An exposed phenylalanine on a loop is the most distinctive residue of this site on the target, an archaeal protein containing an intracellular proteinase inhibitor BsuPI domain. The binder is a helical minibinder of 64 residues. All structures and changes in binding described here come from computation, with no experiment behind them.

Target sequence: MQDEDMEKILKLEIKSLKMGDFTLNLEIQVSNMGDIDLRLKLIDNTLATLKMMNFHGEHMFEHPIKVGSSEIYIRAGKSYVLNCKVKLPPLGSGIYYIYLASSFLLDIFPKFVYLESTLKKVIL

Starting binder: GKTPDELYEEALVMVEPDLEAITDGGANIRVMMNFLREAKEHPPRSAEDYVRLFRRLAAEDAAQ

Folding the sequences together gives this model.
Amino acid sequence: MQDEDMEKILKLEIKSLKMGDFTLNLEIQVSNMGDIDLRLKLIDNTLATLKMMNFHGEHMFEHPIKVGSSEIYIRAGKSYVLNCKVKLPPLGSGIYYIYLASSFLLDIFPKFVYLESTLKKVIL
Amino acid sequence: GKTPDELYEEALVMVEPDLEAITDGGANIRVMMNFLREAKEHPPRSAEDYVRLFRRLAAEDAAQ
Repeated sequence: MQDEDMEKILKLEIKSLKMGDFTLNLEIQVSNMGDIDLRLKLIDNTLATLKMMNFHGEHMFEHPIKVGSSEIYIRAGKSYVLNCKVKLPPLGSGIYYIYLASSFLLDIFPKFVYLESTLKKVIL
Repeated sequence: GKTPDELYEEALVMVEPDLEAITDGGANIRVMMNFLREAKEHPPRSAEDYVRLFRRLAAEDAAQ
């Protein structure tokens, strides 16, 4: 199975985003769009790493988002959802973009699957 | 007239629909980063030129 085929099976998304007092409130979703159940092994219990860049494309901040397990299980056609809060470092006002990046090891595939969400705009 | 920064921020708003249309995360991020880099190095003179730049970079990425 090619990495491209696994990319079509799994999808990583920021489903919702709210800015609080120096925090981002995120709803993160990992979807199994395939027809078999998947067990995803996590590196250091990390579901995804939040990455933030400024409006010039320079990465300013990243934060690993951890869960209480070294694995997650996603049934065929279903999703794993996590709500989390990320405290922001001191940043200047302006336009920023965030995304999620993940690496998973599947029990059915001997290579890491790399996923990235699309960008979301954050105005500070 | 608008300052270069004001024009750039306007352009970022104008390209949002094209960015959101790229649903693959890798391509979405890659095209945006290429756009930001090119815009910094060779700033277009109008918001329409920023949109044309974005669309060209998106088309080039899709062809790879």

That phenylalanine is Phe55, and the binder's Tyr8, Leu12 and Leu36 gather around it. The binder's second helix also lies against the target's Met53, Tyr97, Tyr99 and the loop from Glu116 to Leu119. Each trial alters the parent sequence, meaning the best design so far, and is compared with it. Substitutions are always in the binder, and the residues they contact are the target's.

The first trial, N28Y, replaces an asparagine that rests on Thr118 and hydrogen-bonds to the Leu119 backbone. Predicted affinity for the target decreases sharply. No reliable binding arrangement emerges; a bulky ring probably cannot reproduce the short amide's approach to the backbone.

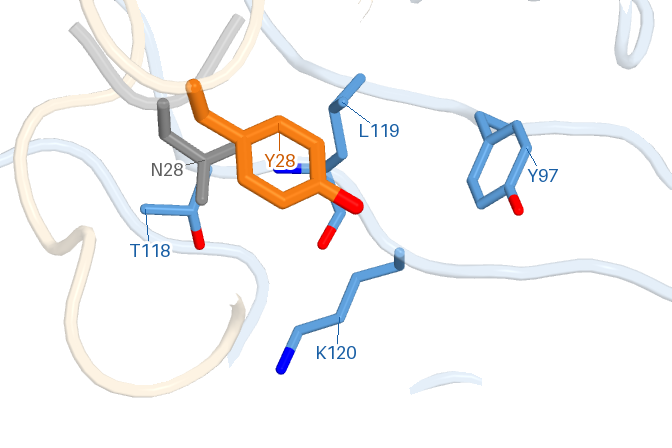
N28Y overlaid on the earlier pose near Thr118 and Leu119, with the old side chain gray, the new one orange and target residues blue. Here and below, any dashes link polar atoms that lie close in one sampled model; some don't hold up in repeat predictions, and the text doesn't count them.

L19Y/I29A changes a leucine that grazes Leu119 and an isoleucine seated against Tyr99, Glu116 and Leu119. The variant is predicted to bind far less favorably than the parent sequence. Its placement is uncertain, and this trial cannot separate added bulk at 19 from lost packing at 29.

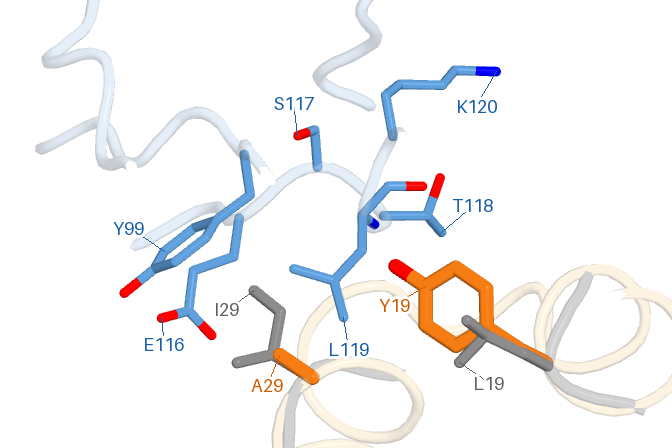
L19Y/I29A overlaid on the earlier pose, near Tyr99, Glu116 and Leu119.

G26P replaces a glycine at the start of the second helix that only brushes Glu116. The predicted effect on binding is an improvement. Proline sits firmly against Glu116, and its ring may also steady the first turn of the helix. G26P enters the parent sequence.

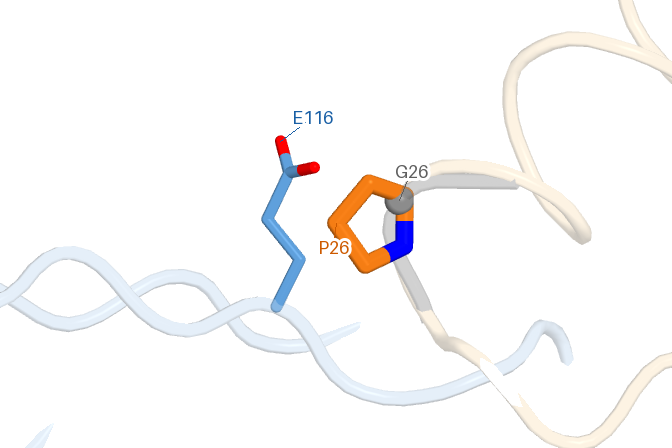
G26P beside the target's Glu116.

Y8W exchanges a tyrosine that lies on Phe55 and hydrogen-bonds to its backbone. When it is modeled, the complex is destabilized. Tryptophan still meets Phe55 without the hydrogen bond, and the binder's Leu36 picks up Gly57. The larger ring may fit this loop poorly.

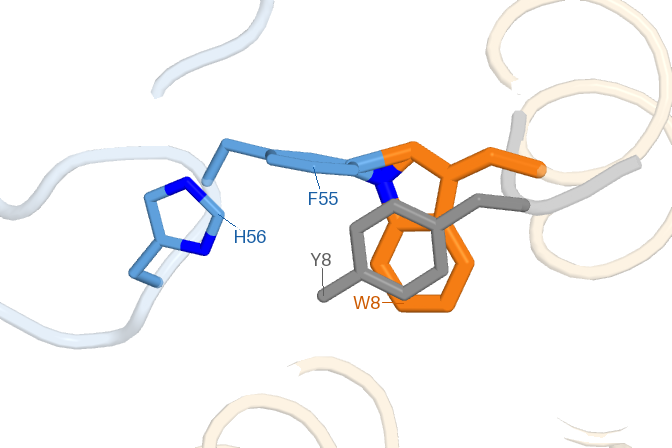
Y8W with the target's Phe55 and His56.

T23Q/G25N alters a loop threonine lightly touching Lys11 and Thr118, and a glycine skimming Glu116, Ser117 and Thr118. Computed affinity falls steeply, and the binder finds no dependable position. Either larger side chain could be crowding the target.

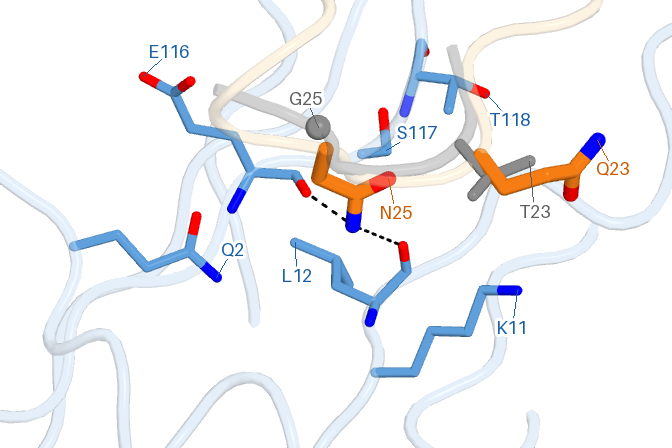
T23Q/G25N near the target's Lys11, Glu116, Ser117 and Thr118.

M32W replaces a methionine lying across Tyr97 and Leu119. The variant is predicted to bind less favorably than the parent sequence. Tryptophan keeps both partners and reaches Met53, while the binder's Leu19 settles on Leu119. These gains do not explain the decline, though a rigid ring may adapt less well than methionine.

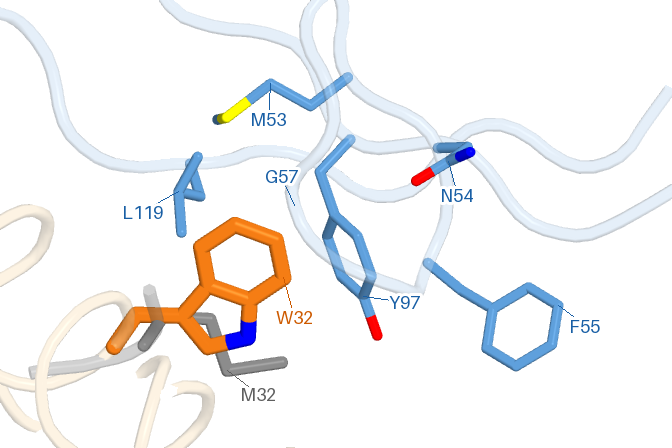
M32W among the target's Met53, Tyr97 and Leu119.

E16H/M33L changes a glutamate salt-bridged to Lys121 and a methionine resting on Met53 and His59. The computed effect is a large reduction in binding. His16 makes no lasting contact, Leu33 keeps Met53 but trades His59 for Gly57, and the binder's Leu12 gains Ile95. The lost charge pair is a plausible cause, although the two substitutions are not separated here.

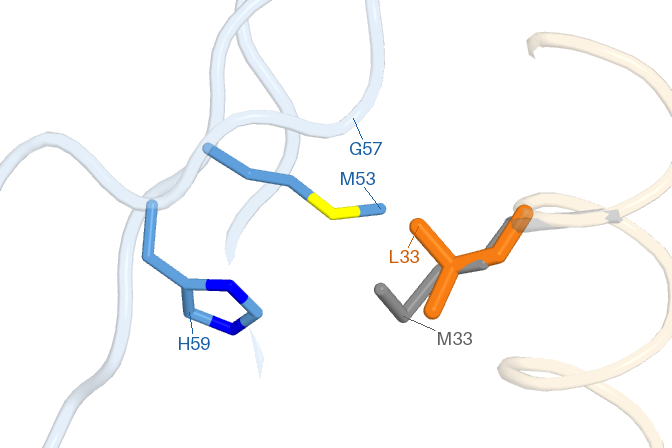
M33L with the target's Met53, Gly57 and His59.

I29A, now alone, trims the isoleucine that meets Tyr99, Glu116 and Leu119. The modeled complex is strongly destabilized. Alanine loses Tyr99 and hardly reaches the other two. The binder's Met33 gains Tyr99 and its Leu36 gains Gly57, apparently without making up for the vacated space. This substitution could by itself account for the L19Y/I29A result.

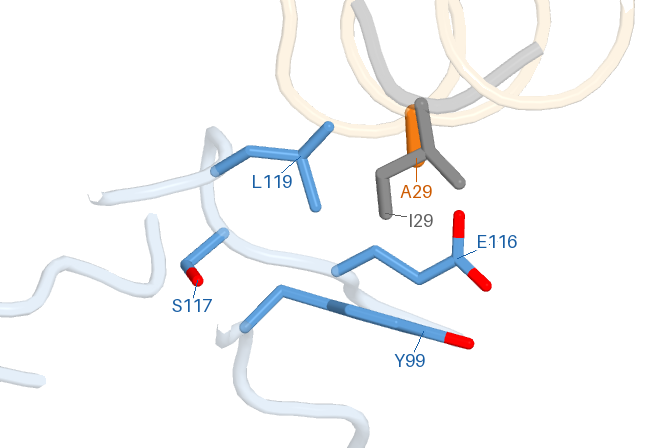
I29A facing the target's Tyr99, Glu116 and Leu119.

E16V replaces the glutamate that leans on Lys121 and pairs with its charge. Predicted affinity drops greatly, and no trustworthy complex forms. Valine is short and uncharged, so this result and E16H/M33L together suggest that the salt bridge matters.

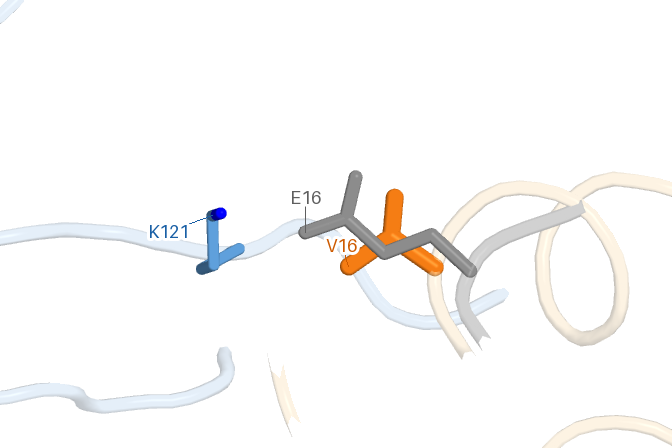
E16V opposite the target's Lys121.

I29T puts a smaller, polar branched residue in place of the isoleucine against Tyr99, Glu116 and Leu119. This variant is expected to bind less favorably than the parent sequence. Threonine retains Tyr99 and Leu119 and hydrogen-bonds to Glu116, while the binder's Met33 and Leu36 add contacts. The loss is milder than with alanine, but a hydrogen bond seems a poor trade for nonpolar volume.

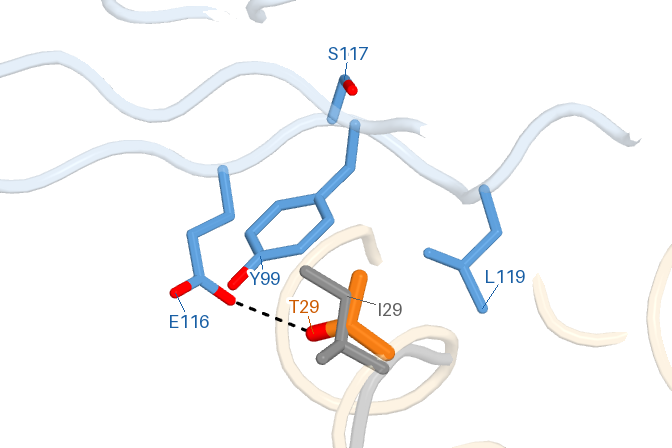
I29T with the target's Tyr99, Glu116 and Leu119.

E9I/V15I changes a glutamate in faint contact with Ile95 and a valine with no steady target partner. Judged against the parent sequence, predicted binding improves. Ile9 still only grazes Ile95 and Ile15 stays clear of the target, so contacts offer no explanation. Removing a charge near nonpolar surface or better packing within the binder might help, but neither substitution can be credited alone. Both are carried forward.

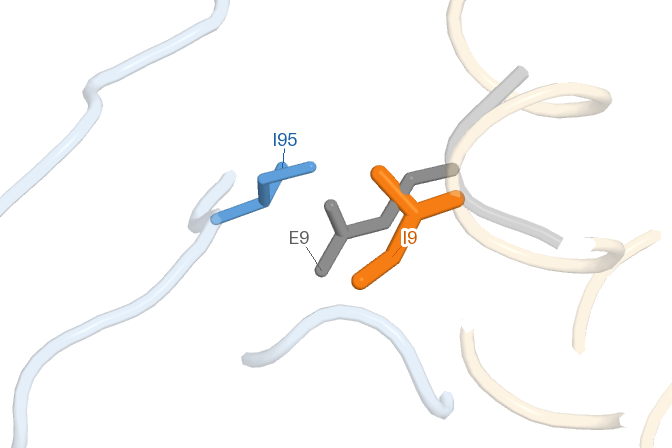
E9I beside the target's Ile95.

I29M offers a longer, unbranched chain where isoleucine touches Tyr99, Glu116 and Leu119. When it is modeled, the complex is greatly destabilized. Methionine keeps Tyr99 and Leu119 but reaches Met53 instead of Glu116. The binder's Leu12 gains Ile95, yet its Pro26 leaves Glu116 and its Leu36 leaves Phe55 and His56. The altered shape here appears to unseat the second helix.

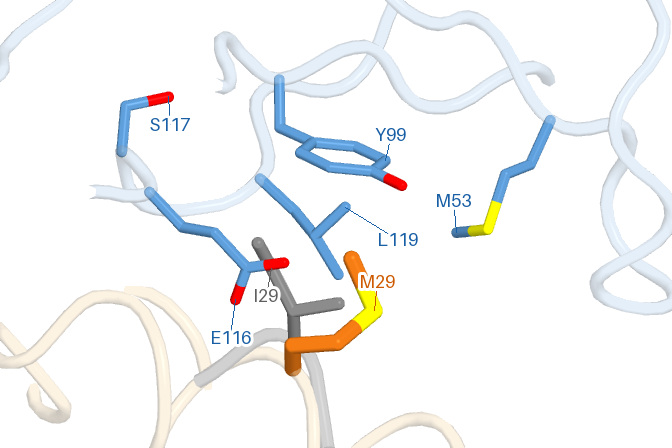
I29M among the target's Met53, Tyr99, Glu116 and Leu119.

G25S adds a small side chain where glycine skims Glu116, Ser117 and Thr118. Expected affinity decreases sharply, with no well-defined docking position. The binder probably passes too close to this loop to fit even serine.

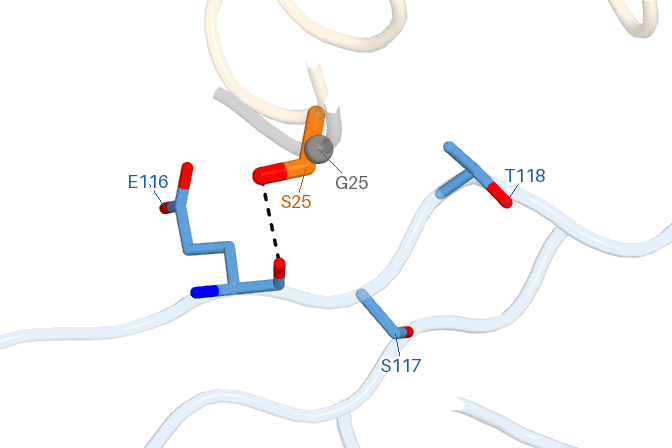
G25S against the target's Glu116, Ser117 and Thr118.

Y8F removes the hydroxyl from the tyrosine that contacts Phe55 and His56 and hydrogen-bonds to the Phe55 backbone. The variant is predicted to bind about as favorably as the parent sequence, which stays unchanged. Phenylalanine keeps only the Phe55 packing, and the binder's Met33 gains Gly57. The hydrogen bond thus looks dispensable, and its loss is unlikely to explain Y8W.

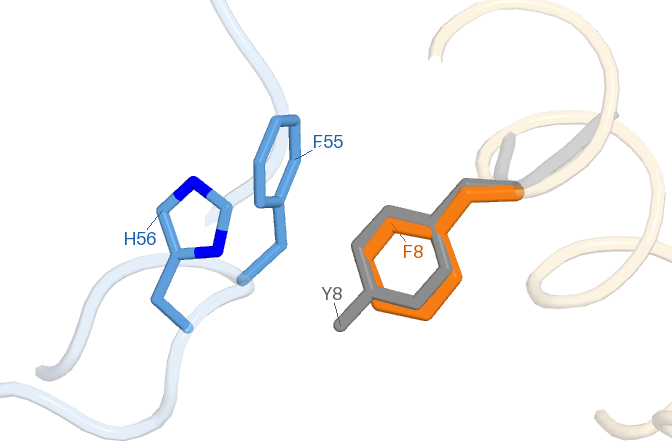
Y8F with the target's Phe55 and His56.

G25N, this time alone, replaces the glycine beside Glu116, Ser117 and Thr118. The predicted effect is a large reduction, and the binder's position is again unresolved. Crowding at 25 is therefore probably enough to explain T23Q/G25N, leaving the role of T23Q unknown.

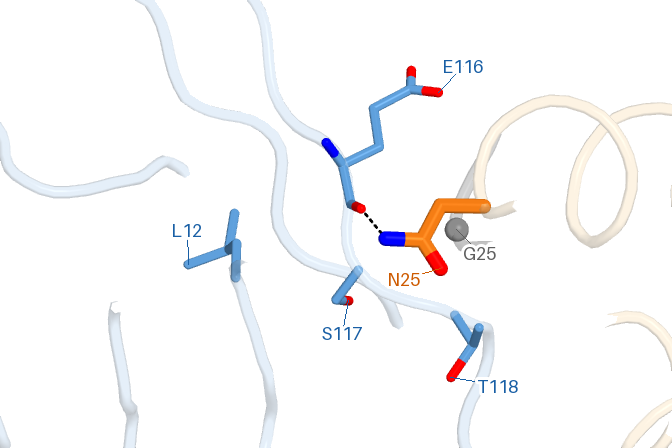
G25N near the target's Glu116, Ser117 and Thr118.

P26I replaces the proline resting on Glu116. The modeled complex is destabilized. Isoleucine also rests on Glu116, and the binder's Ile9 gains a firmer contact with Ile95. Since the contact survives, proline's advantage likely lies in constraining the backbone.

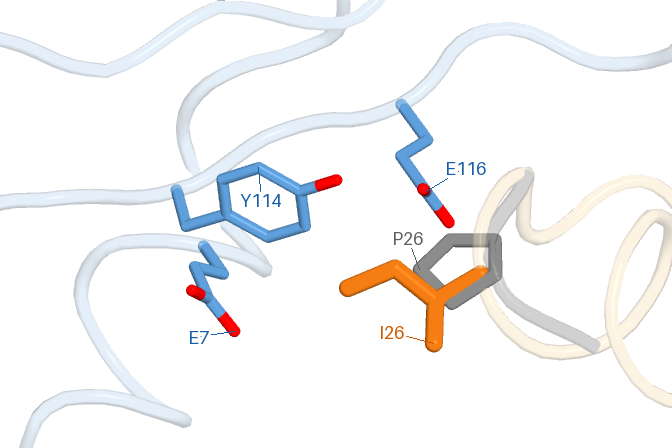
P26I with the target's Glu7, Tyr114 and Glu116.

Y8L puts an aliphatic residue in place of the tyrosine on Phe55 and His56, which also hydrogen-bonds to the Phe55 backbone. Predicted affinity increases. Leucine packs against Phe55, the binder's Asp5 now touches Phe55 and hydrogen-bonds to His56, and its Met33 gains Gly57. With tryptophan worse and phenylalanine neutral, a smaller nonpolar side chain seems to let the first helix settle closer. Y8L joins the parent sequence.

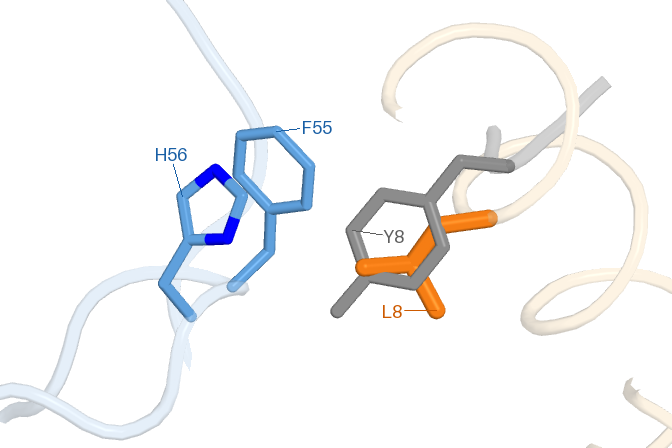
Y8L with the target's Phe55 and His56.

I9M/G25Q changes an isoleucine that now lies on Phe55 and the glycine next to Glu116, Ser117 and Thr118. The variant is computed to bind much less favorably than the parent sequence. Met9 keeps Phe55, while Gln25 presses on all three loop residues and hydrogen-bonds to the backbone of the target's Leu12. The binder's Leu19 gains Leu119, but its Pro26 loses Glu116. Glutamine may be wedging the helix away, consistent with the other position 25 results, though I9M could contribute.

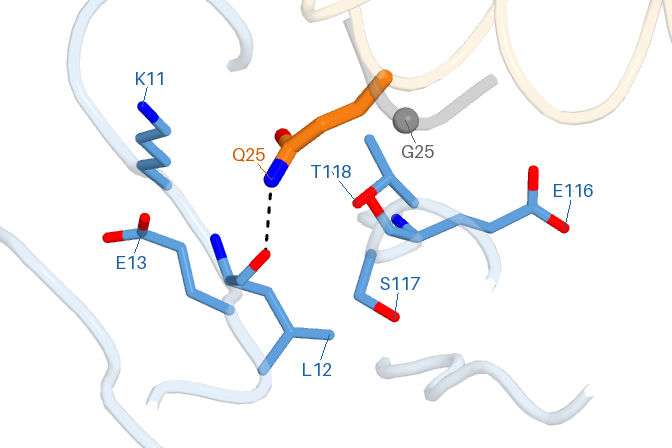
G25Q with the target's Leu12, Glu116, Ser117 and Thr118.

M33Q makes a polar residue of the methionine lying on Met53 and Gly57. The computed effect on binding is about neutral, and the substitution is not kept. Glutamine only brushes Met53 and His59, suggesting that close packing here contributes little.

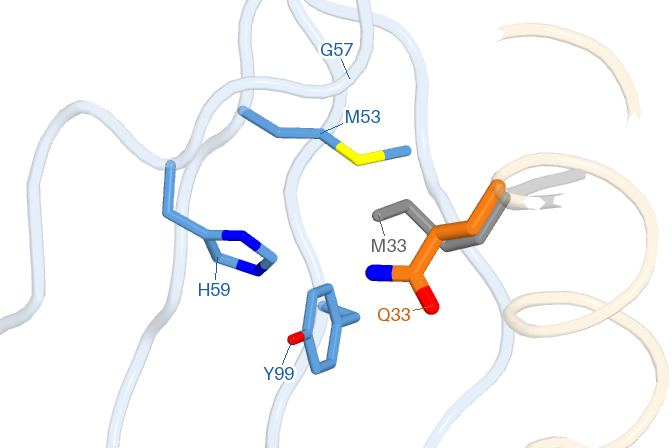
M33Q near the target's Met53, Gly57 and His59.

The best design overall is Y8L/E9I/V15I/G26P. It is predicted to bind far better than the starting binder, with a confidently modeled interface.

Final binder: GKTPDELLIEALVMIEPDLEAITDGPANIRVMMNFLREAKEHPPRSAEDYVRLFRRLAAEDAAQ

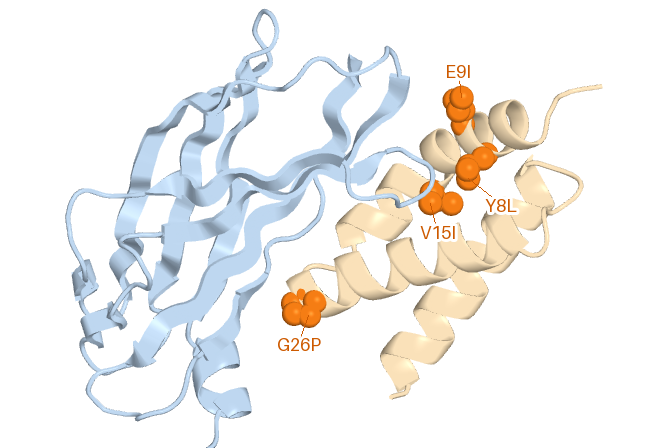
The final complex, with the target pale blue, the binder pale orange and side chains that differ from the start as orange spheres.

Against this target, the predictions favor surrounding Phe55 with aliphatic side chains from binder positions 8, 9, 12 and 36, with leucine preferred over aromatic rings at 8 and Asp5 reaching His56. They favor a glutamate at 16 to pair with the target's Lys121. Along the target's loop from Glu116 to Leu119, the preferred binder residues are glycine at 25 for clearance, proline at 26 to start the helix, and asparagine at 28 to bond with the Leu119 backbone. Position 29 needs isoleucine's size and shape against Tyr99 and Leu119, and methionine suits position 32 over Tyr97, while 33 tolerates glutamine. The changes to avoid are adding a side chain at 25, removing the charge at 16, shrinking or lengthening residue 29, and placing bulky rings at 8, 28 or 32, even when such changes create new contacts.